# Designing a minibinder for ribosomal protein bS6

The target is small ribosomal subunit protein bS6 from Alphaproteobacteria: MALYEHLLIARQDISAQAVDALATHLKTIVEGEGGKVEKQEYWGLRGLAYRIKKNRKGHYVLLNINAPAKAVIELERQLKINEDVLRFLTVKVEAFEVSSNKARRDDRADKPEAENTEELV

The starting design is a 67-residue helical minibinder: HNLIPMVRRVFKDGSDDQVVTMLEIYVGVYGNVPGKDEIIRLKKIYRKTRSKDAIIALRKIYKKIAQ

In silico complex, binder last:
Amino acid sequence: MALYEHLLIARQDISAQAVDALATHLKTIVEGEGGKVEKQEYWGLRGLAYRIKKNRKGHYVLLNINAPAKAVIELERQLKINEDVLRFLTVKVEAFEVSSNKARRDDRADKPEAENTEELV
Amino acid sequence: HNLIPMVRRVFKDGSDDQVVTMLEIYVGVYGNVPGKDEIIRLKKIYRKTRSKDAIIALRKIYKKIAQ
């Protein structure tokens, strides 16, 4: 068992609900290998460094995964063949990043920059 | 939402492929970053050729970002 932070980027033209369904599918894979997804966090529709498969933006989702390494291997295997997935990155961590108790989805009031791009990733 | 903890983790322990992917994500999220064009150019070279010079240069840029 180890801890992983997983960032998933899905193609722009699917709905937020379809993105949530994709994340739920990944939870099922993790659970099937004896793991648990401890947090799912939708970061919104964000830019890409350049166009990937004709997409200029993607849906960003963070998953906190507590699982055996084989769960991550299987999860990444399925993501590699999923047509809705543009990029992903899994990083082994010693502890999950602790979220603050502020209103994160509507955080622009506390942010010094205009439209809050960096606070949303 | 804050990418910086993941950026620092990949700097410390990341494979070459993870470094390149993290830089790509970082540029996409923040957009107007110093060295954006150089990062994109070096990433394309590295992914095509696995050039040692490209990944060394990318890791130097990454170090500045992670600090």

The site spans a face of the target's β-sheet, including L7, I9, W43, Y60, R87, L89 and V91, and nearby loops carrying A49, Y50 and E97. Every structure here, and every gain or loss in binding, is computed rather than measured. Each substitution is made in the binder, on the best design so far.

## 1. R9K

Binder R9, in helix 1, lies against target V91 and V93. Is R9K predicted to be neutral for binding?

No, it is predicted to be detrimental. Lysine keeps V91 but loses V93, and the binder shifts, giving up contacts with target E97, L89 and I9. Arginine's longer reach probably helps span the two valines.

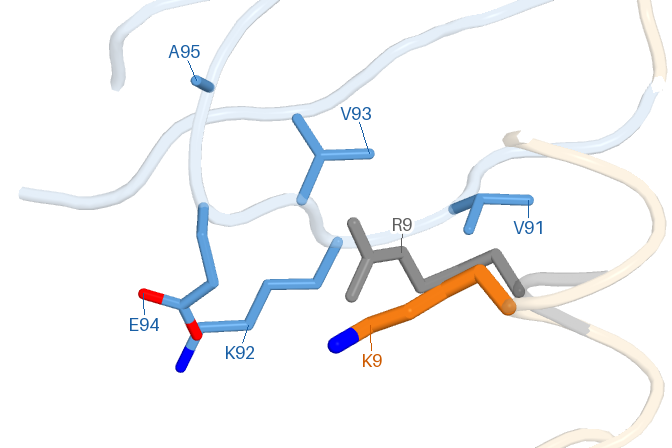
R9K near target V91 and V93, with the old side chain gray, the new one orange and target residues blue. Throughout, dashed lines are the polar contacts of just the one model drawn; the text goes by what most predictions agree on, which may be fewer bonds.

## 2. G28H

Binder G28, in helix 2, only grazes target G47, L48 and A49. Should G28H bind more or less avidly in the model?

Much less avidly, by prediction. H28 makes backbone hydrogen bonds with target A49 and Y50 and touches Y50 and I52, but the binder moves and its E24 loses Y50. Making room for the ring seems to cost more than it gains.

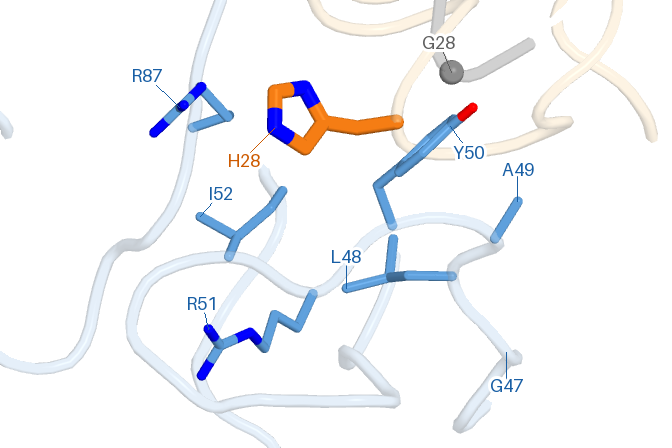
G28H beside target G47 through I52.

## 3. G28S

Serine is a smaller addition where binder G28 skims the target loop. Which is predicted to bind more tightly, G28S or the starting design?

The starting design. S28 forms the same backbone bonds and touches target I52, yet the pose again shifts and binder E24 again loses Y50. The milder penalty suggests that size matters here.

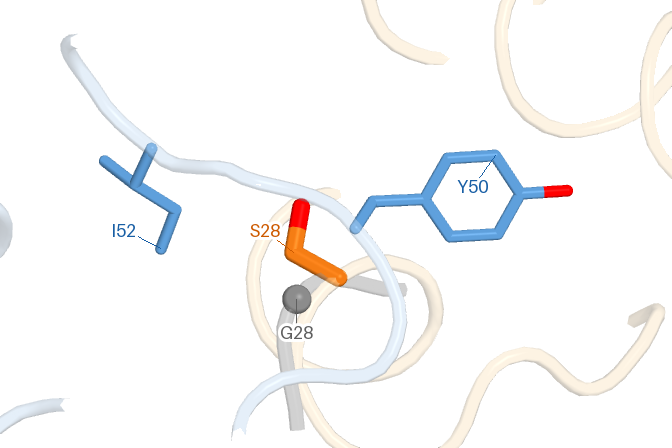
G28S near target Y50 and I52, with the old binder overlaid on the new pose.

## 4. Q18W

Binder Q18, in helix 2, rests on target L89 and hydrogen-bonds to the backbone of T90. Is Q18W predicted to enhance affinity, reduce it or leave it alone?

Predicted affinity drops sharply, and no reliable binding arrangement emerges. Tryptophan probably cannot reproduce the slender amide's bond to the strand.

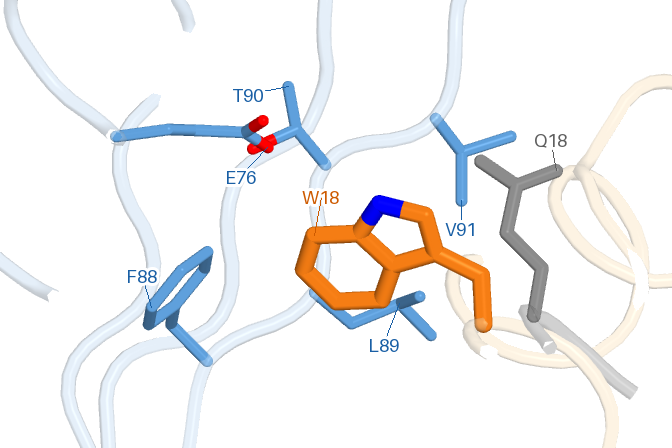
Q18W, overlaid on the earlier pose, near target F88 through V91.

## 5. E24K

Binder E24, in helix 2, lies against target Y50 and R87, hydrogen-bonding to the first and forming a salt bridge with the second. Is E24K a worse binder in the model?

Yes, far worse by prediction. In a shifted pose, K24 keeps the Y50 bond and pairs with target E119, but it puts a positive charge beside R87. Trading attraction for repulsion is the likely cost.

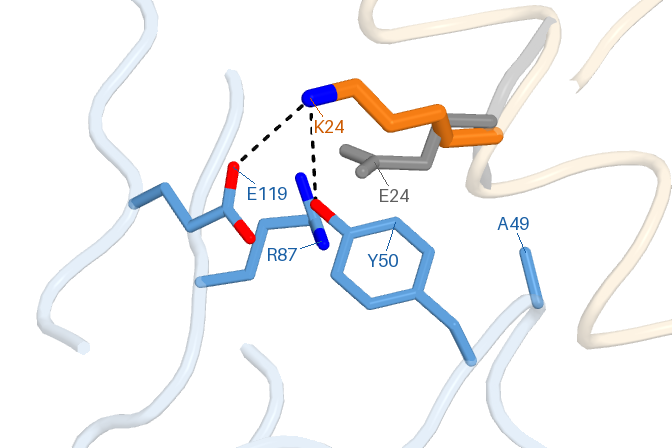
E24K near target Y50, R87 and E119, with the old binder overlaid on the new pose.

## 6. L3E

Binder L3, in helix 1, sits against target W43. Does L3E strengthen or weaken the modelled complex?

It weakens it greatly, leaving the binder's placement uncertain. A carboxylate, which prefers water, is probably a poor partner for the aromatic surface that leucine covers.

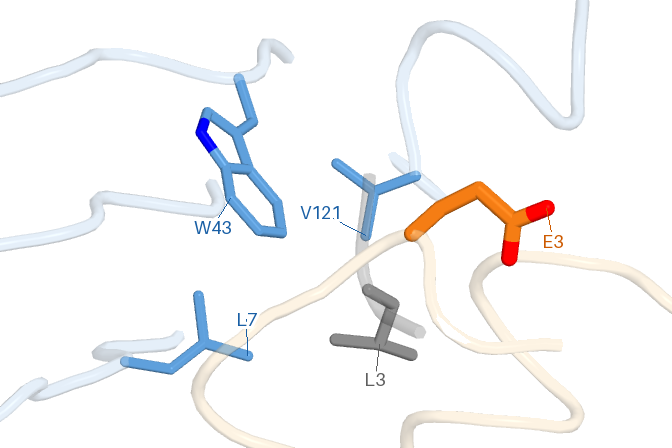
L3E, overlaid on the earlier pose, near target L7, W43 and V121.

## 7. G28V

Valine puts a branched side chain where binder G28 brushes target G47 to A49. Is the predicted effect on binding neutral?

No, a large loss is predicted. V28 touches target L48, but the binder is displaced, its V27 leaving A49 and its E24 no longer lying against R87. Polar and nonpolar replacements alike fare worse, suggesting too little room for a side chain.

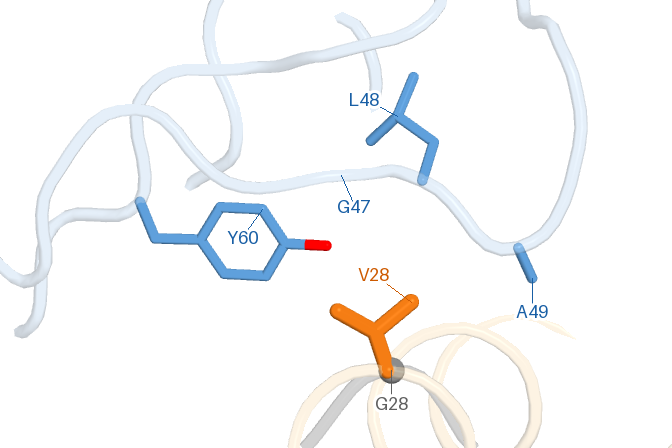
G28V near target G47, L48, A49 and Y60, with the old binder overlaid on the new pose.

## 8. E24R

Arginine now replaces binder E24, the partner of target Y50 and R87. Is E24R expected to bind more or less avidly than the best design so far?

Far less avidly, according to a prediction that finds no convincing pose. As with lysine, a positive charge facing R87 is the probable cause.

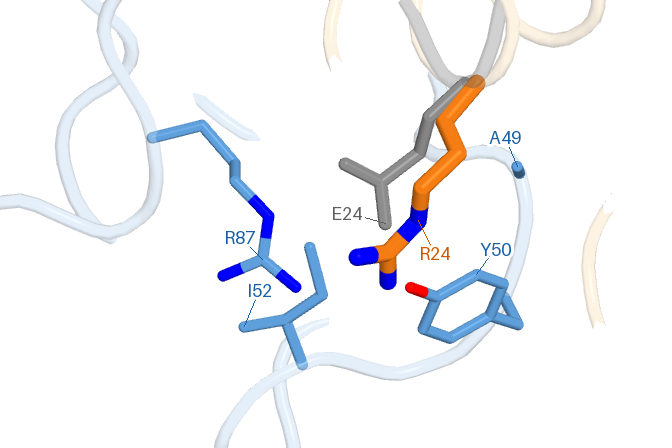
E24R, overlaid on the earlier pose, near target Y50 and R87.

## 9. M6F

Binder M6, in helix 1, touches target E5 and L7. Which has the tighter predicted binding, M6F or the starting design?

The starting design, by a wide margin. F6 keeps both contacts and adds target L89 and V91, while the binder shifts. The contacts do not clearly explain the loss, though a rigid ring may fit less well than flexible methionine.

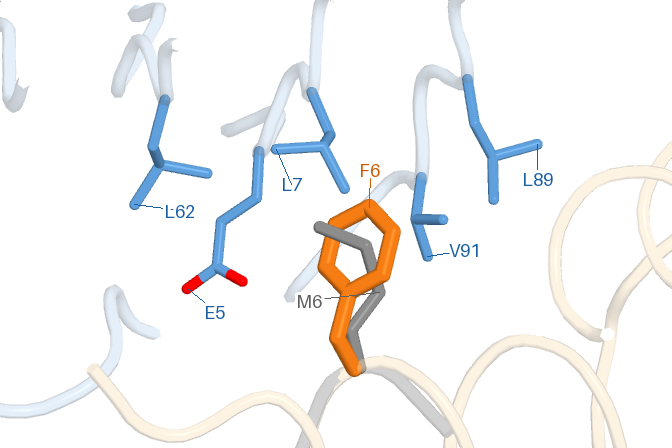
M6F among target E5, L7, L62, L89 and V91.

## 10. Y62L

Binder Y62, in helix 4, has no consistent contact with the target. Does Y62L raise, lower or preserve predicted affinity?

It raises predicted affinity and is carried forward. L62 also stays clear of the target, but the pose adjusts: binder K60 meets target Y50, binder K43 leaves it, and binder H1 leaves target E41. M6F shows the same changes, so they cannot alone explain the gain. Altered packing within the binder is one possibility.

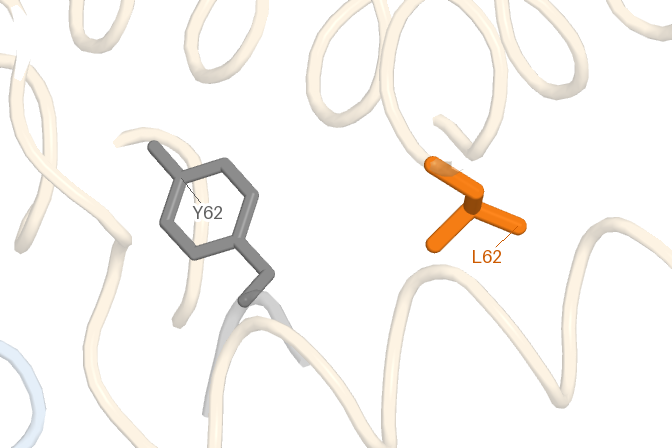
Y62L, with the old binder overlaid on the new pose and no target residue close enough to draw.

## 11. Q18F

In the Y62L design, binder Q18 still touches target L89 and bonds to the T90 backbone. Is Q18F predicted to bind worse?

Yes, the prediction is much worse, with no dependable pose. Phenylalanine cannot make that hydrogen bond, and both aromatics may be too bulky here.

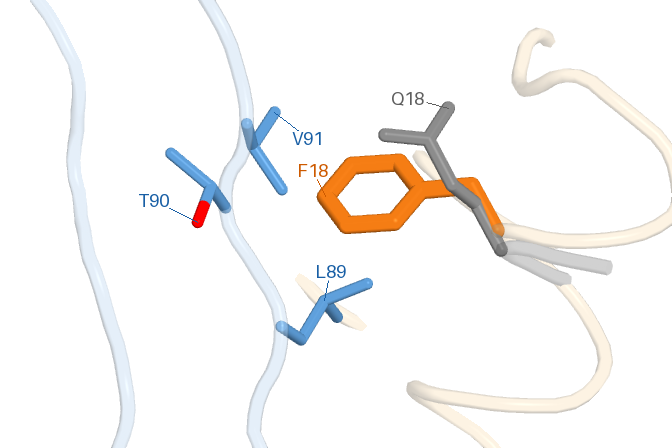
Q18F, overlaid on the earlier pose, near target L89, T90 and V91.

## 12. Y26Q

Binder Y26, in helix 2, makes no lasting target contact. Does Y26Q strengthen or weaken the predicted complex?

It weakens it in the model. Q26 makes no lasting contact either, although binder M6 gains target L7 and binder K64 bonds to the A49 backbone. These gains leave the result unexplained; tyrosine may support the binder's fold.

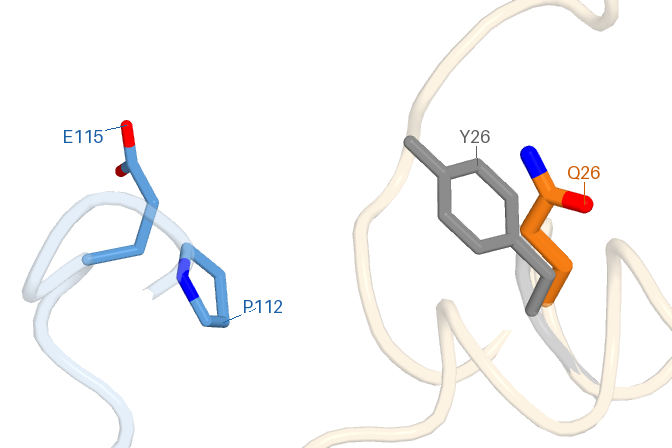
Y26Q near target P112 and E115.

## 13. G35Y

Binder G35 lies in a loop, without steady target contact. Is G35Y computed to be neutral for binding?

No, it is computed to be very detrimental. Y35 finds no steady partner, and the binder shifts, losing its P5 contact with target E97 and its I25 contact with I9 while gaining others. The loop may need a backbone shape that glycine adopts most easily.

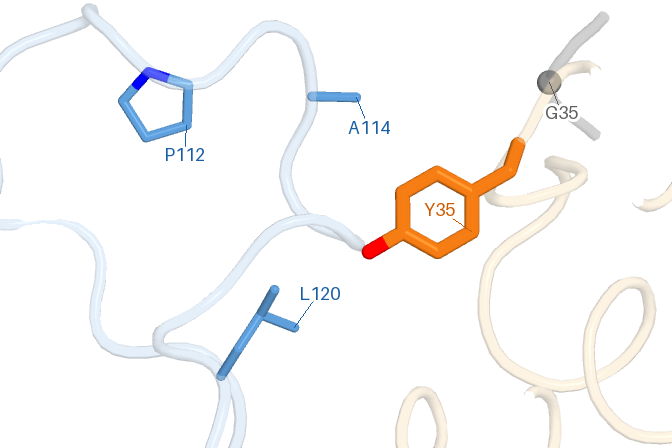
G35Y near target P112, A114 and L120.

## 14. E24K

E24K is now made in the Y62L design, where binder E24 still pairs with target Y50 and R87. Is predicted binding more or less avid?

Much less avid, the model says. K24 keeps its Y50 bond but again sits near R87 in a shifted pose. The repeat supports the case for a negative charge here.

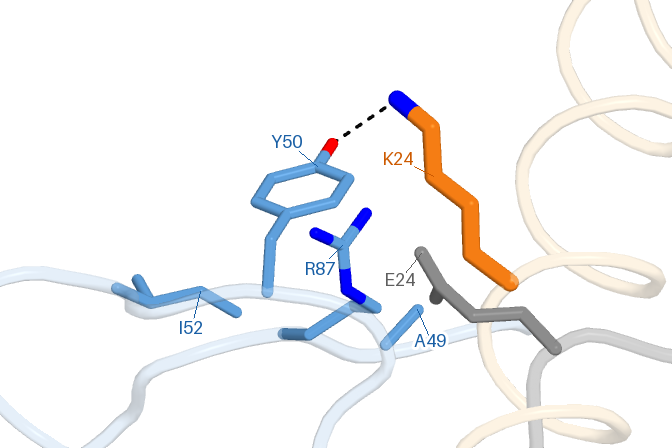
E24K near target A49, Y50, I52 and R87.

## 15. I25Y

Binder I25, in helix 2, nestles against target L7 and I9. Which should bind more tightly in the model, I25Y or the best design so far?

The best design so far is predicted to be tighter. Y25 keeps both contacts, adds target Y60, R87 and L89, and hydrogen-bonds to the backbones of L7 and F88. The added contacts do not explain the loss; burying a large ring and its hydroxyl may carry a cost.

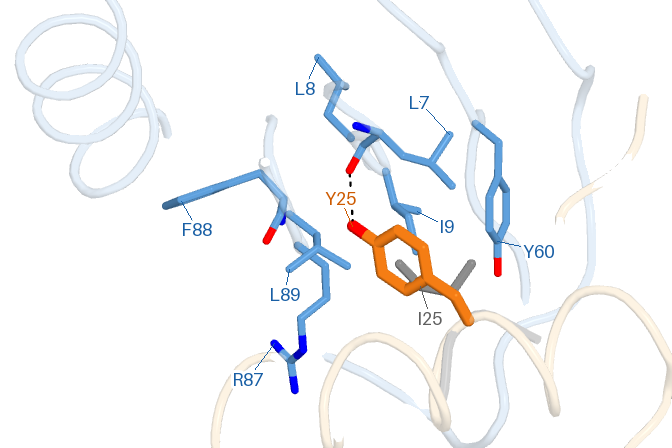
I25Y among target L7, I9, Y60, R87, F88 and L89.

## 16. K43V

Binder K43, in helix 3, bonds to target Y50 in the starting design but has no steady contact after Y62L. Is K43V predicted to be affinity-enhancing, affinity-reducing or neutral?

It is predicted to enhance affinity, and it is kept. V43 settles against Y50, joined by binder I40 and K44. Binder I25 trades target I9 for L89, while binder V10 and T21 lose V91 and L89, respectively. A compact nonpolar side chain probably lets helix 3 sit more snugly against the tyrosine ring.

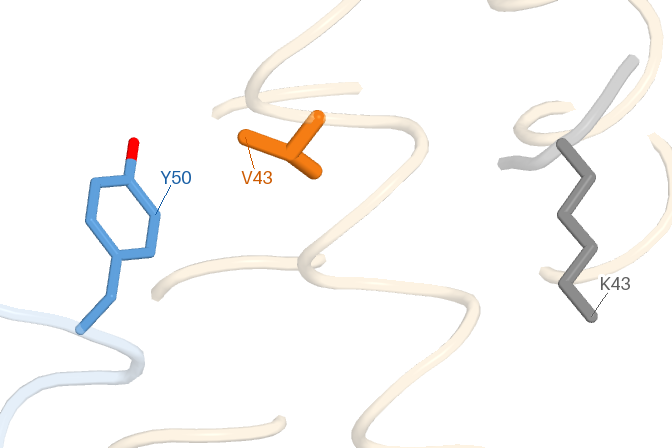
K43V beside target Y50, with the old binder overlaid on the new pose.

## What the predictions favor

The best design overall is K43V/Y62L: HNLIPMVRRVFKDGSDDQVVTMLEIYVGVYGNVPGKDEIIRLVKIYRKTRSKDAIIALRKILKKIAQ

It is predicted to bind far better than the starting design, and its interface is modelled with confidence.

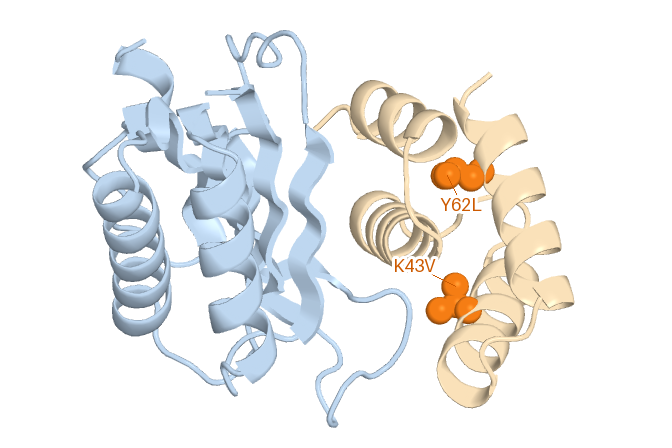
The final complex, with the target pale blue, the binder pale orange and the substituted side chains as orange spheres.

The predictions favor nonpolar cover for the target's sheet: binder L3 on W43, M6 on V91, M22 on L89, and I25 on L7 and L89. Binder R9 spans target V91 and V93 and forms a salt bridge with E97. Two polar anchors appear important: binder Q18 for the target's T90 backbone, and binder E24 for Y50 and R87. Around target Y50, the model prefers a small hydrophobic residue at binder 43, flanked by I40 and K44, and glycine at binder 28. Away from the interface, it favors binder Y26, G35 and L62.

In the binder, the predictions argue against positive charge at 24, glutamate at 3, lysine at 9, side chains at 28, and aromatic rings at 6, 18, 25 or 35, even where a larger residue touches more of the target.